Q: How does this antibody Fv sit on its target, a 3-hydroxyisobutyrate dehydrogenase-like NAD-binding domain-containing protein from an Alphaproteobacteria bacterium?

Target: MGNLQHVGPVGAGHAMKALNNYVSAAGLLASFQALATAKDAGISPETFIKVINSSTGRNNTTEVKLEKFVLPETFNSGFALQLMAKDVNIARELIETAGYTTPVTPALAACLDSAVSALGQEADHTALYSYVTDKPDAESLDK

Starting design: VH: QVQLLESGAVLARPGTSVKISCKASGFDVSDYAMHWVKQRPGQGLEWIGGNDPNLVLIMYDPKFQGRVTITADTSTSTVFMELSSLRSEDTAVYYCAREQNYSLKYWGQGTLVTVSS VL: DIQMTQSPSSLSASVGDRVTITCKASQDIHGYLSWYQQKPEKAPKSLIYYTNTLLDGVPSRFSGSGSGTDYTLTISSLQPEDFATYYCLQFVDILRTFGGGTKVEIK

Folding the sequences together gives this model.
């Protein structure tokens, strides 16, 4: 991979950035839900990461972000959740304008927007884990 | 404790090349986009190019395309910019900078390159 | 390329004045704009990212606003240390572009 000055027509670089972050954000959310669920099922985070990275579910979140920012609970990747949410909303508009609509795209965008509201404008994007894993107290759970 | 330390001032002749280093400390250079910025004496800031770690791309402003090469050596935590076919208008201070949150948050001290015959 | 037109190119102001600097983009940049301060013989310092989010340690007298193509940096009450040149930078495109700069001088 070297210098790639021509990605496509005018605006293609903007589109590529937004679409990459859409794919990355989908993997981020899914990986966080999967890790949280695995832990509740008695699977250690170390085992979860080892297995998924040897399997077809592997993605940037499982290969980099879980061990580096999530398990240590530092949430300090240096990229803000609000910026990821903005990128995903731009990608949603591009996808919908191109006619490739599904329920997933708006649901992901809405989830990130809600997480930004809950966590604040300065939250790291890996802090999405805290939003995903925030459970109501036991008194409010319907058993 | 993020620090960027650039190499020293350079005096160069027209038509030659210069390679400037930017040694990083306090972070992993593979985790952040690194950029280079030019400033001629008494003039504004001009973006030269940078990488994007999310897209595995190195991008150059068209004004420098073909004359500039940005590289990195992760083992020494150092980023480089090489500018070839030097001209008098390349006399400037050259900054390296680290991107965070779509801004150039940390800056090197600048490297003066003087191109004279 | 997205062009950034910054105005004014220079201004004179007194301590305590409200100062407003604008950047206009040639196309919608979706709030992907950052602001920088540069003093003579020094590297630039980042002030604001994503239109209006102040970096840690930046005084609250600095604020950013705008949307679409039009963005503004405001210094609510100018202090002696604020005499400097200010730049905007768009980050919407992978080819980044600075505004031309605004020099804020003592009146």
């Amino acid at each position: 991979m070297g210098n790639l000055q021509h990605v496509g027509p005018v605006g293609a670089g903007h589109a590529m950035k937004a679409l990459n972050n859409y794919v990355s954000a989908a993997g981020l959310l899914a990986s966080f839900q999967a890790l949280a669920t695995a832990k509740d099922a008695g699977i250690s985070p170390e085992t979860f990461i080892k297995v998924i990275n040897s399997s077809t579910g592997r993605n940037n979140t499982t290969e980099v972000k879980l061990e580096k920012f999530v398990l240590p609970e530092t949430f300090n990747s240096g990229f803000a959740l609000q910026l990821m949410a903005k990128d995903v909303n731009i990608a949603r508009e591009l996808i919908e304008t191109a006619g490739y609509t599904t329920p997933v795209t708006p649901a992901l965008a809405a989830c990130l927007d809600s997480a930004v509201s809950a966590l604040g404008q300065e939250a790291d994007h890996t802090a999405l884990y805290s939003y995903v894993t925030d459970k109501p107290d036991a008194e409010s759970l319907d058993k | 404790q993020v620090q960027l330390l650039e190499s020293g001032a350079v005096l160069a002749r027209p038509g030659t090349s210069v390679k400037i280093s930017c040694k990083a400390s306090g972070f992993d250079v593979s985790d952040y986009a690194m950029h280079w910025v030019k400033q001629r004496p008494g003039q504004g800031l001009e973006w030269i190019g940078g990488n994007d770690p999310n897209l595995v791309l190195i991008m150059y402003d068209p004004k420098f395309q073909g004359r500039v090469t940005i590289t990195a050596d992760t083992s020494t935590s150092t980023v480089f910019m090489e500018l070839s076919s030097l001209r008098s208008e390349d006399t400037a201070v050259y900054y390296c900078a680290r991107e965070q949150n779509y801004s150039l948050k940390y800056w090197g001290q600048g490297t003066l390159v003087t191109v004279s015959s | 390329d997205i062009q950034m037109t910054q105005s004014p190119s220079s201004l004179s102001a007194s301590v305590g004045d409200r100062v407003t600097i604008t950047c206009k983009a040639s196309q919608d940049i979706h709030g992907y704009l950052s602001w920088y301060q540069q003093k003579p013989e020094k590297a630039p310092k980042s002030l604001i990212y994503y239109t209006n989010t102040l970096l840690d340690g930046v005084p609250s007298r600095f604020s950013g606003s705008g949307s679409g193509t039009d963005y503004t940096l405001t210094i609510s009450s100018l202090q002696p240390e604020d005499f400097a040149t200010y730049y905007c930078l768009q980050f919407v495109d992978i080819l980044r572009t600075f505004g031309g700069g605004t020099k804020v001088e003592i009146k």

A: Numbering each chain sequentially, heavy Tyr102 lies against target Lys17, Phe79 and Leu83 and hydrogen-bonds to Asn21 and Asp87. Heavy Asn101 bonds to target Ala80's backbone, while light-chain tyrosines cover the target helix carrying Leu83 and Lys86. All structures and mutation effects here are computed, not measured.

Q: Where does light Leu95Ile stand against the starting design?

A: Leu95 has no lasting target contact, and predicted binding is level. Isoleucine makes none either, so the start remains the working design.

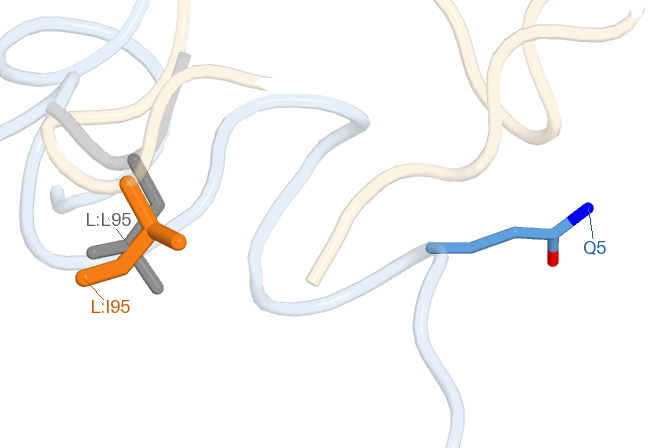
Light Leu95Ile near target Gln5, with the old side chain gray, the new orange and target residues blue. In every panel, a dashed line is a polar contact in that particular model; the text follows the consensus of the predictions, so the two can differ.

Q: Does heavy Leu57Pro/heavy Tyr102Glu/light Tyr32Arg weaken or strengthen binding?

A: Leu57 has no steady contact, Tyr102 sits as described, and light Tyr32 touches target Lys86 and Ile90 and bonds to Asp87. Predicted binding weakens. Pro57 meets target Gln5. Glu102 pairs with target Lys17 and Arg32 with target Asp87, but each also nears the other's like-charged partner, which may offset the attraction.

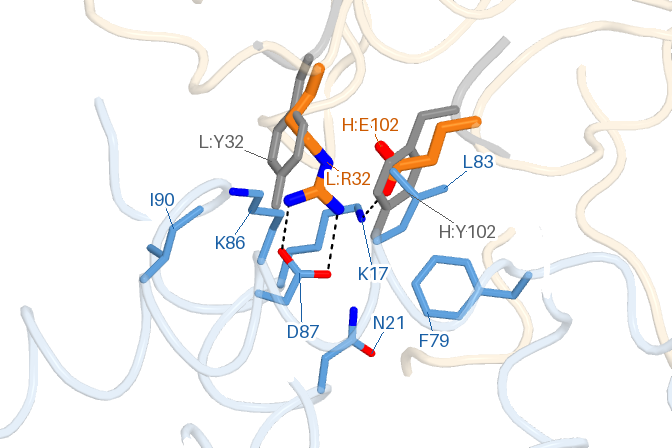
Heavy Tyr102Glu/light Tyr32Arg around target Lys17 and Asp87.

Q: Could heavy Asp31Glu weaken the interaction?

A: Asp31 forms a salt bridge with target Lys68, and binding is expected to stay similar. Glutamate keeps the bridge, so either acid seems to serve.

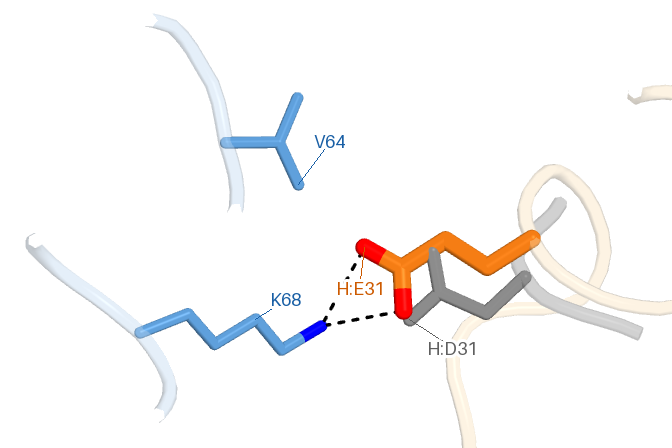
Heavy Asp31Glu beside target Val64 and Lys68.

Q: Does heavy Val56Gly push affinity up or down?

A: Val56 lacks a steady target partner, and predicted affinity hardly moves. Glycine finds no partner either.

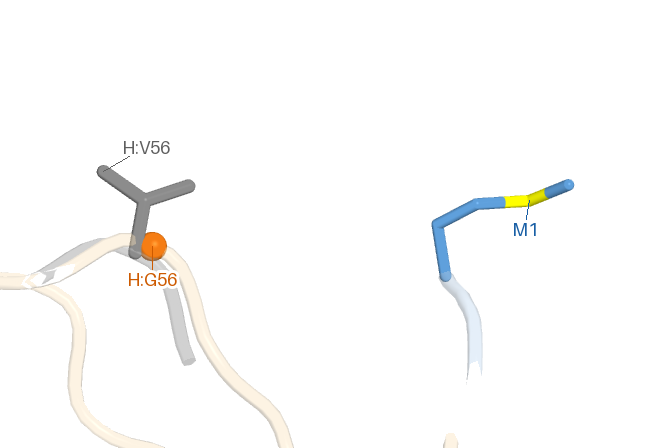
Heavy Val56Gly with target Met1.

Q: Is the light Leu95Ser variant a weaker or stronger partner?

A: Replacing this noncontacting leucine makes it apparently neither, as modelled. Serine also stays free, though heavy Gln100 and light Asp93 gain bonds to the target backbone.

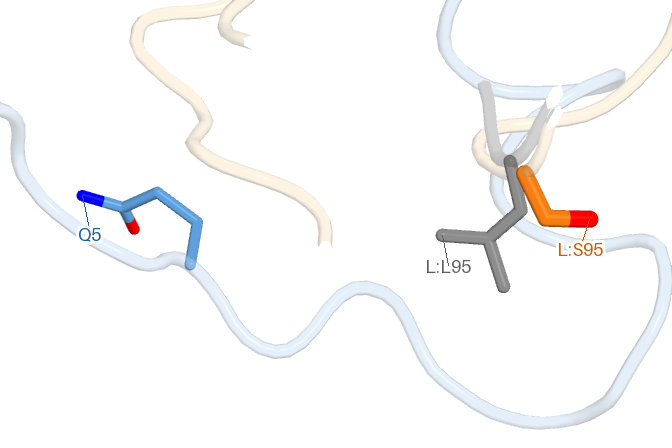
Light Leu95Ser with target Gln5.

Q: Where does heavy Tyr102Glu alone stand against the working design?

A: It removes the ring lying on target Phe79 and Leu83 and the bonds to Asn21 and Asp87. Predicted binding falls far behind, with no reliable placement. A short acid probably suits neither those nonpolar neighbors nor Asp87. The earlier companion mutations may have cushioned this loss.

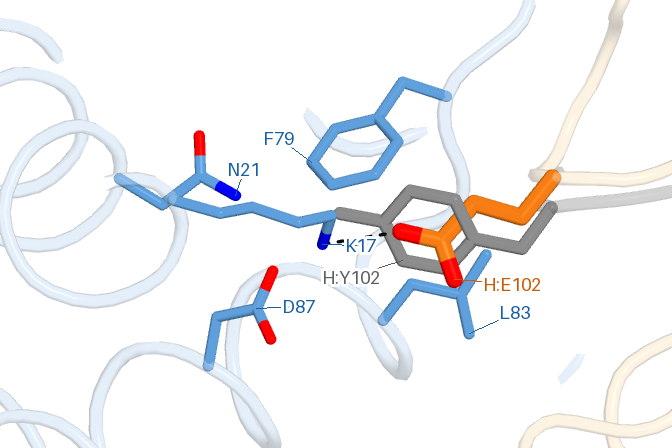
Heavy Tyr102Glu among target Lys17, Asn21, Phe79, Leu83 and Asp87.

Q: Does light Tyr49Leu weaken or strengthen binding?

A: This framework tyrosine rests on target Leu83, and the mutation weakens predicted binding. Leucine loses that contact, and light Thr53 loses its bond to target Gln82, suggesting that the ring's reach supports this patch.

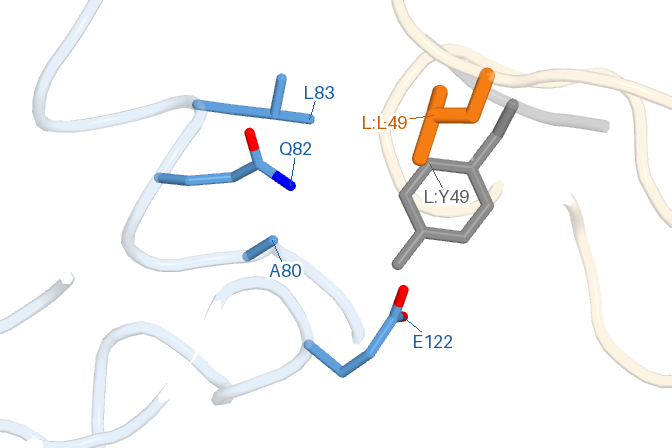
Light Tyr49Leu near target Gln82 and Leu83.

Q: Could heavy Gln100Asn weaken the interaction?

A: Gln100 touches target Gly78, and the mutation is predicted to strengthen binding, giving a new working design. Asparagine keeps that contact. Heavy Asn101 gains a backbone-to-backbone bond with target Gly78, heavy Tyr32 meets target Ser77, and heavy Asp28 pairs with target Lys68. The shorter side chain may let the loops settle closer.

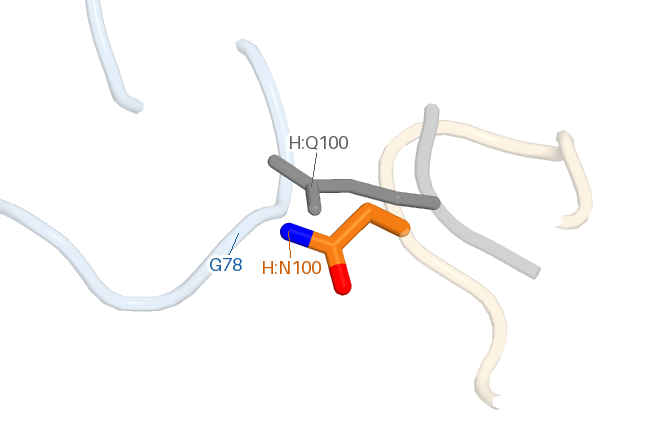
Heavy Gln100Asn beside target Gly78.

Q: Which way does heavy Asp31Pro/heavy Asn101Arg/light Tyr50Glu push affinity?

A: Asp31 pairs with target Lys68, Asn101 bonds to target Gly78 and Ala80, and Tyr50 covers target Gln82, Leu83 and Lys86. Predicted affinity goes sharply down. No dependable arrangement emerges, and the loss cannot be assigned to one mutation.

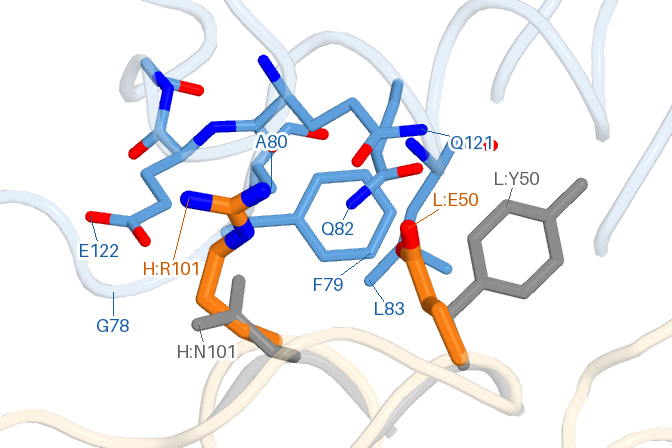
Heavy Asn101Arg/light Tyr50Glu, overlaid on the earlier pose, near target Gly78, Ala80 and Leu83.

Q: Does light Tyr50Ala make a weaker or stronger partner?

A: It removes the ring spanning target Gln82, Leu83 and Lys86. The variant is predicted to be stronger and becomes the working design. Alanine touches only Leu83, while light His30's backbone gains a bond to target Lys86. Less bulk may let that helix approach more comfortably.

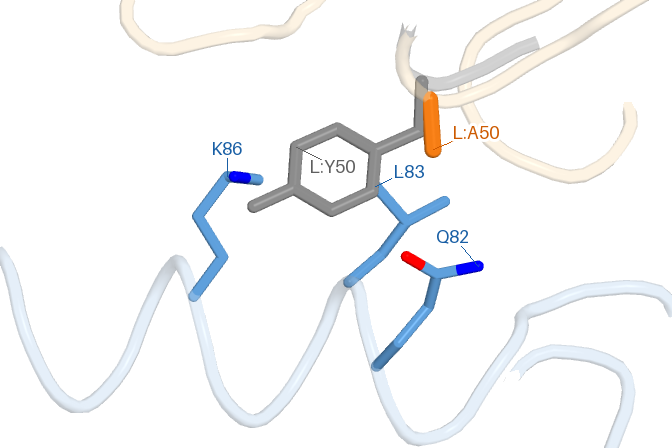
Light Tyr50Ala facing target Gln82, Leu83 and Lys86.

Q: How does light Ile94Leu compare with the working design?

A: Ile94 sits against target Gly13, and predicted binding is level. Leucine keeps that contact. Heavy Met59 meets target Leu4 while light Val92 loses its bond to target His14, possibly an even trade.

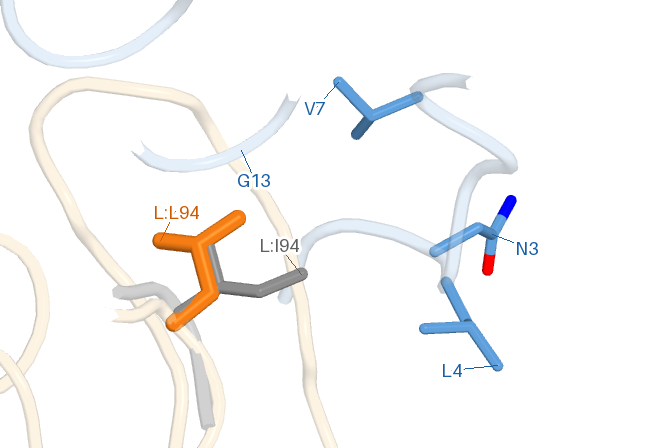
Light Ile94Leu near target Leu4 and Gly13.

Q: Does light Ile94Trp weaken or strengthen binding?

A: Again replacing the isoleucine on target Gly13, it leaves modelled binding steady. Tryptophan spreads over target Val7, Gly13, Met16 and Lys17; the contacts do not explain why this brings no gain. Isoleucine stays.

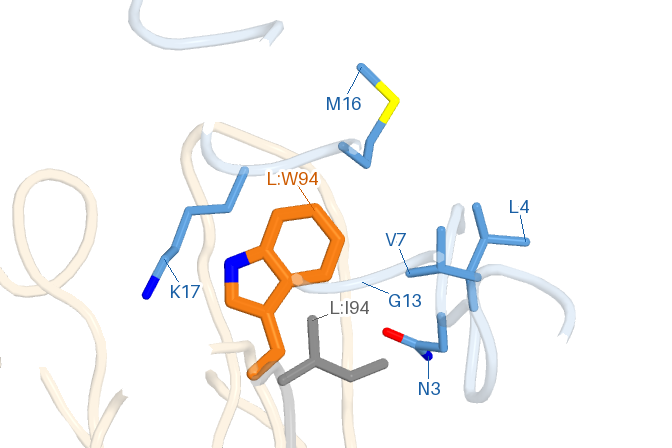
Light Ile94Trp with target Val7, Gly13, Met16 and Lys17.

Q: Could heavy Asn54Ile/heavy Asn101Leu/light Leu54Ile weaken the interaction?

A: Heavy Asn54 grazes target Asn20, Asn101 holds the target backbone at Gly78 and Ala80, and light Leu54 brushes target Glu122. Yes, predicted binding weakens greatly, leaving no trustworthy pose. Leucine's side chain cannot hydrogen-bond, making position 101 a suspect, but no variant isolates it.

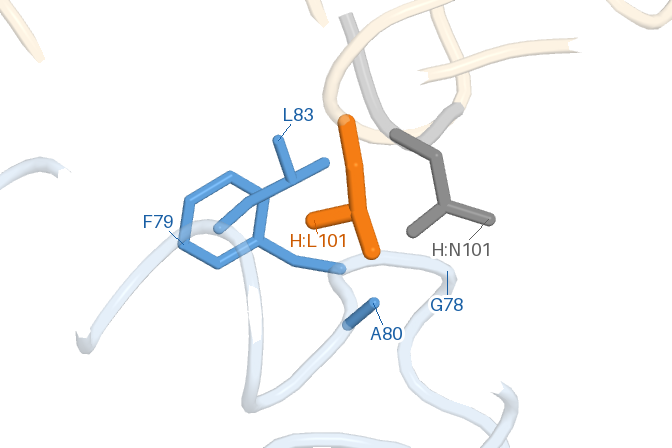
Heavy Asn101Leu, superimposed on the earlier pose, by target Gly78, Ala80 and Leu83.

Q: Does heavy Asn54Asp/Val56Ala/Lys105Ala move affinity up or down?

A: Asn54 skims target Asn20, and the others make no steady contact. Predicted affinity goes up, and all three enter the working design. Heavy Asp54 and Asp52 now form salt bridges with target Lys17, which loses its bond to light Phe91, and heavy Leu55 reaches target Met16. Neither alanine engages the target, so charge pairing is plausible, though the mutations' effects cannot be separated.

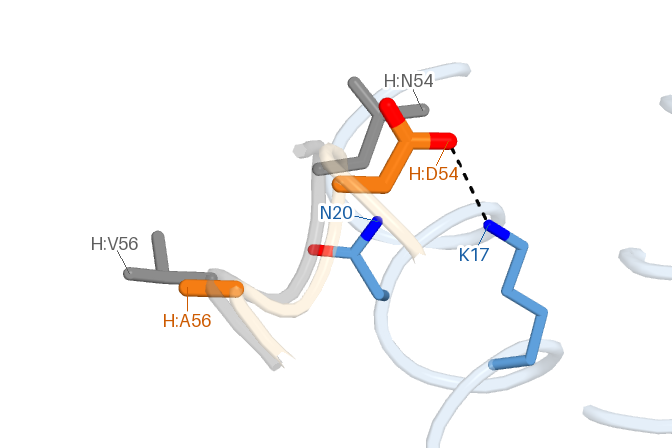
Heavy Asn54Asp/Val56Ala near target Lys17 and Asn20.

Q: Is the light Ala50Val variant a weaker or stronger partner?

A: Ala50 touches target Leu83, and the variant is predicted to be weaker. Valine also reaches target Lys86, as tyrosine did, while light Tyr32 loses contact with Leu83. Extra bulk probably crowds this spot.

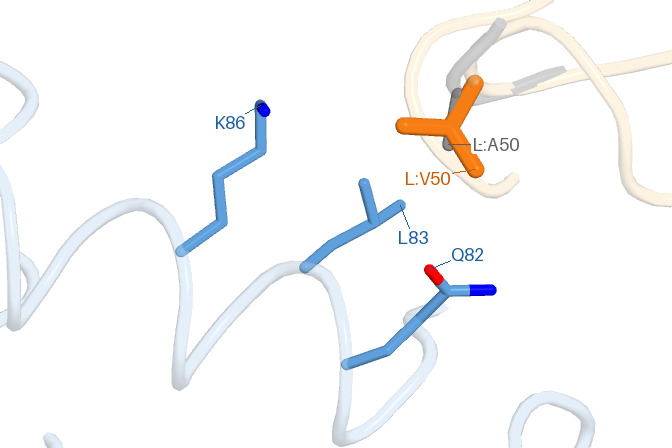
Light Ala50Val beside target Gln82, Leu83 and Lys86.

Q: Which design comes out best?

A: The one carrying heavy Asn54Asp/Val56Ala/Gln100Asn/Lys105Ala and light Tyr50Ala, predicted to bind far better than the start, with a confidently modelled interface.

Final design: VH: QVQLLESGAVLARPGTSVKISCKASGFDVSDYAMHWVKQRPGQGLEWIGGNDPDLALIMYDPKFQGRVTITADTSTSTVFMELSSLRSEDTAVYYCARENNYSLAYWGQGTLVTVSS VL: DIQMTQSPSSLSASVGDRVTITCKASQDIHGYLSWYQQKPEKAPKSLIYATNTLLDGVPSRFSGSGSGTDYTLTISSLQPEDFATYYCLQFVDILRTFGGGTKVEIK

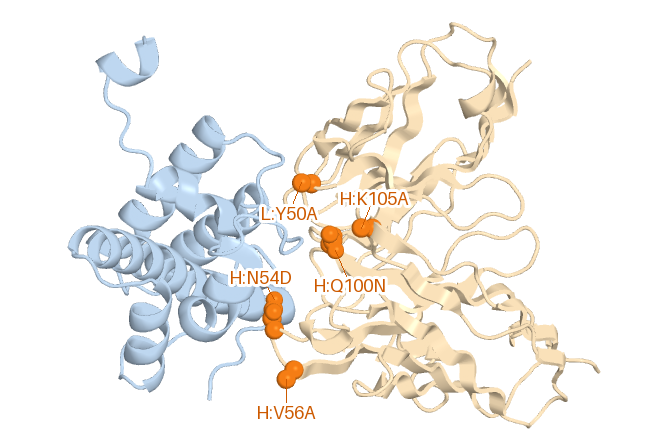
The final complex, with the target pale blue, the binder pale orange and changed side chains as orange spheres.

Q: What does this target want from a binder?

A: The predictions favor tyrosine at heavy 102, combining a ring against target Phe79 and Leu83 with hydrogen bonds to Asn21 and Asp87. They favor compact asparagines at heavy 100 and probably 101 along the target's Gly78 loop, and an aromatic at light 49 beside a small residue at light 50 over target Leu83. Acids at heavy 52 and 54 appear to suit target Lys17, and either acid at heavy 31 suits target Lys68.

Light 94 and 95 and heavy 56 tolerate the substitutions tried. The predictions argue against glutamate at heavy 102, leucine at light 49, bulk at light 50 and, less certainly, replacing heavy Asn101.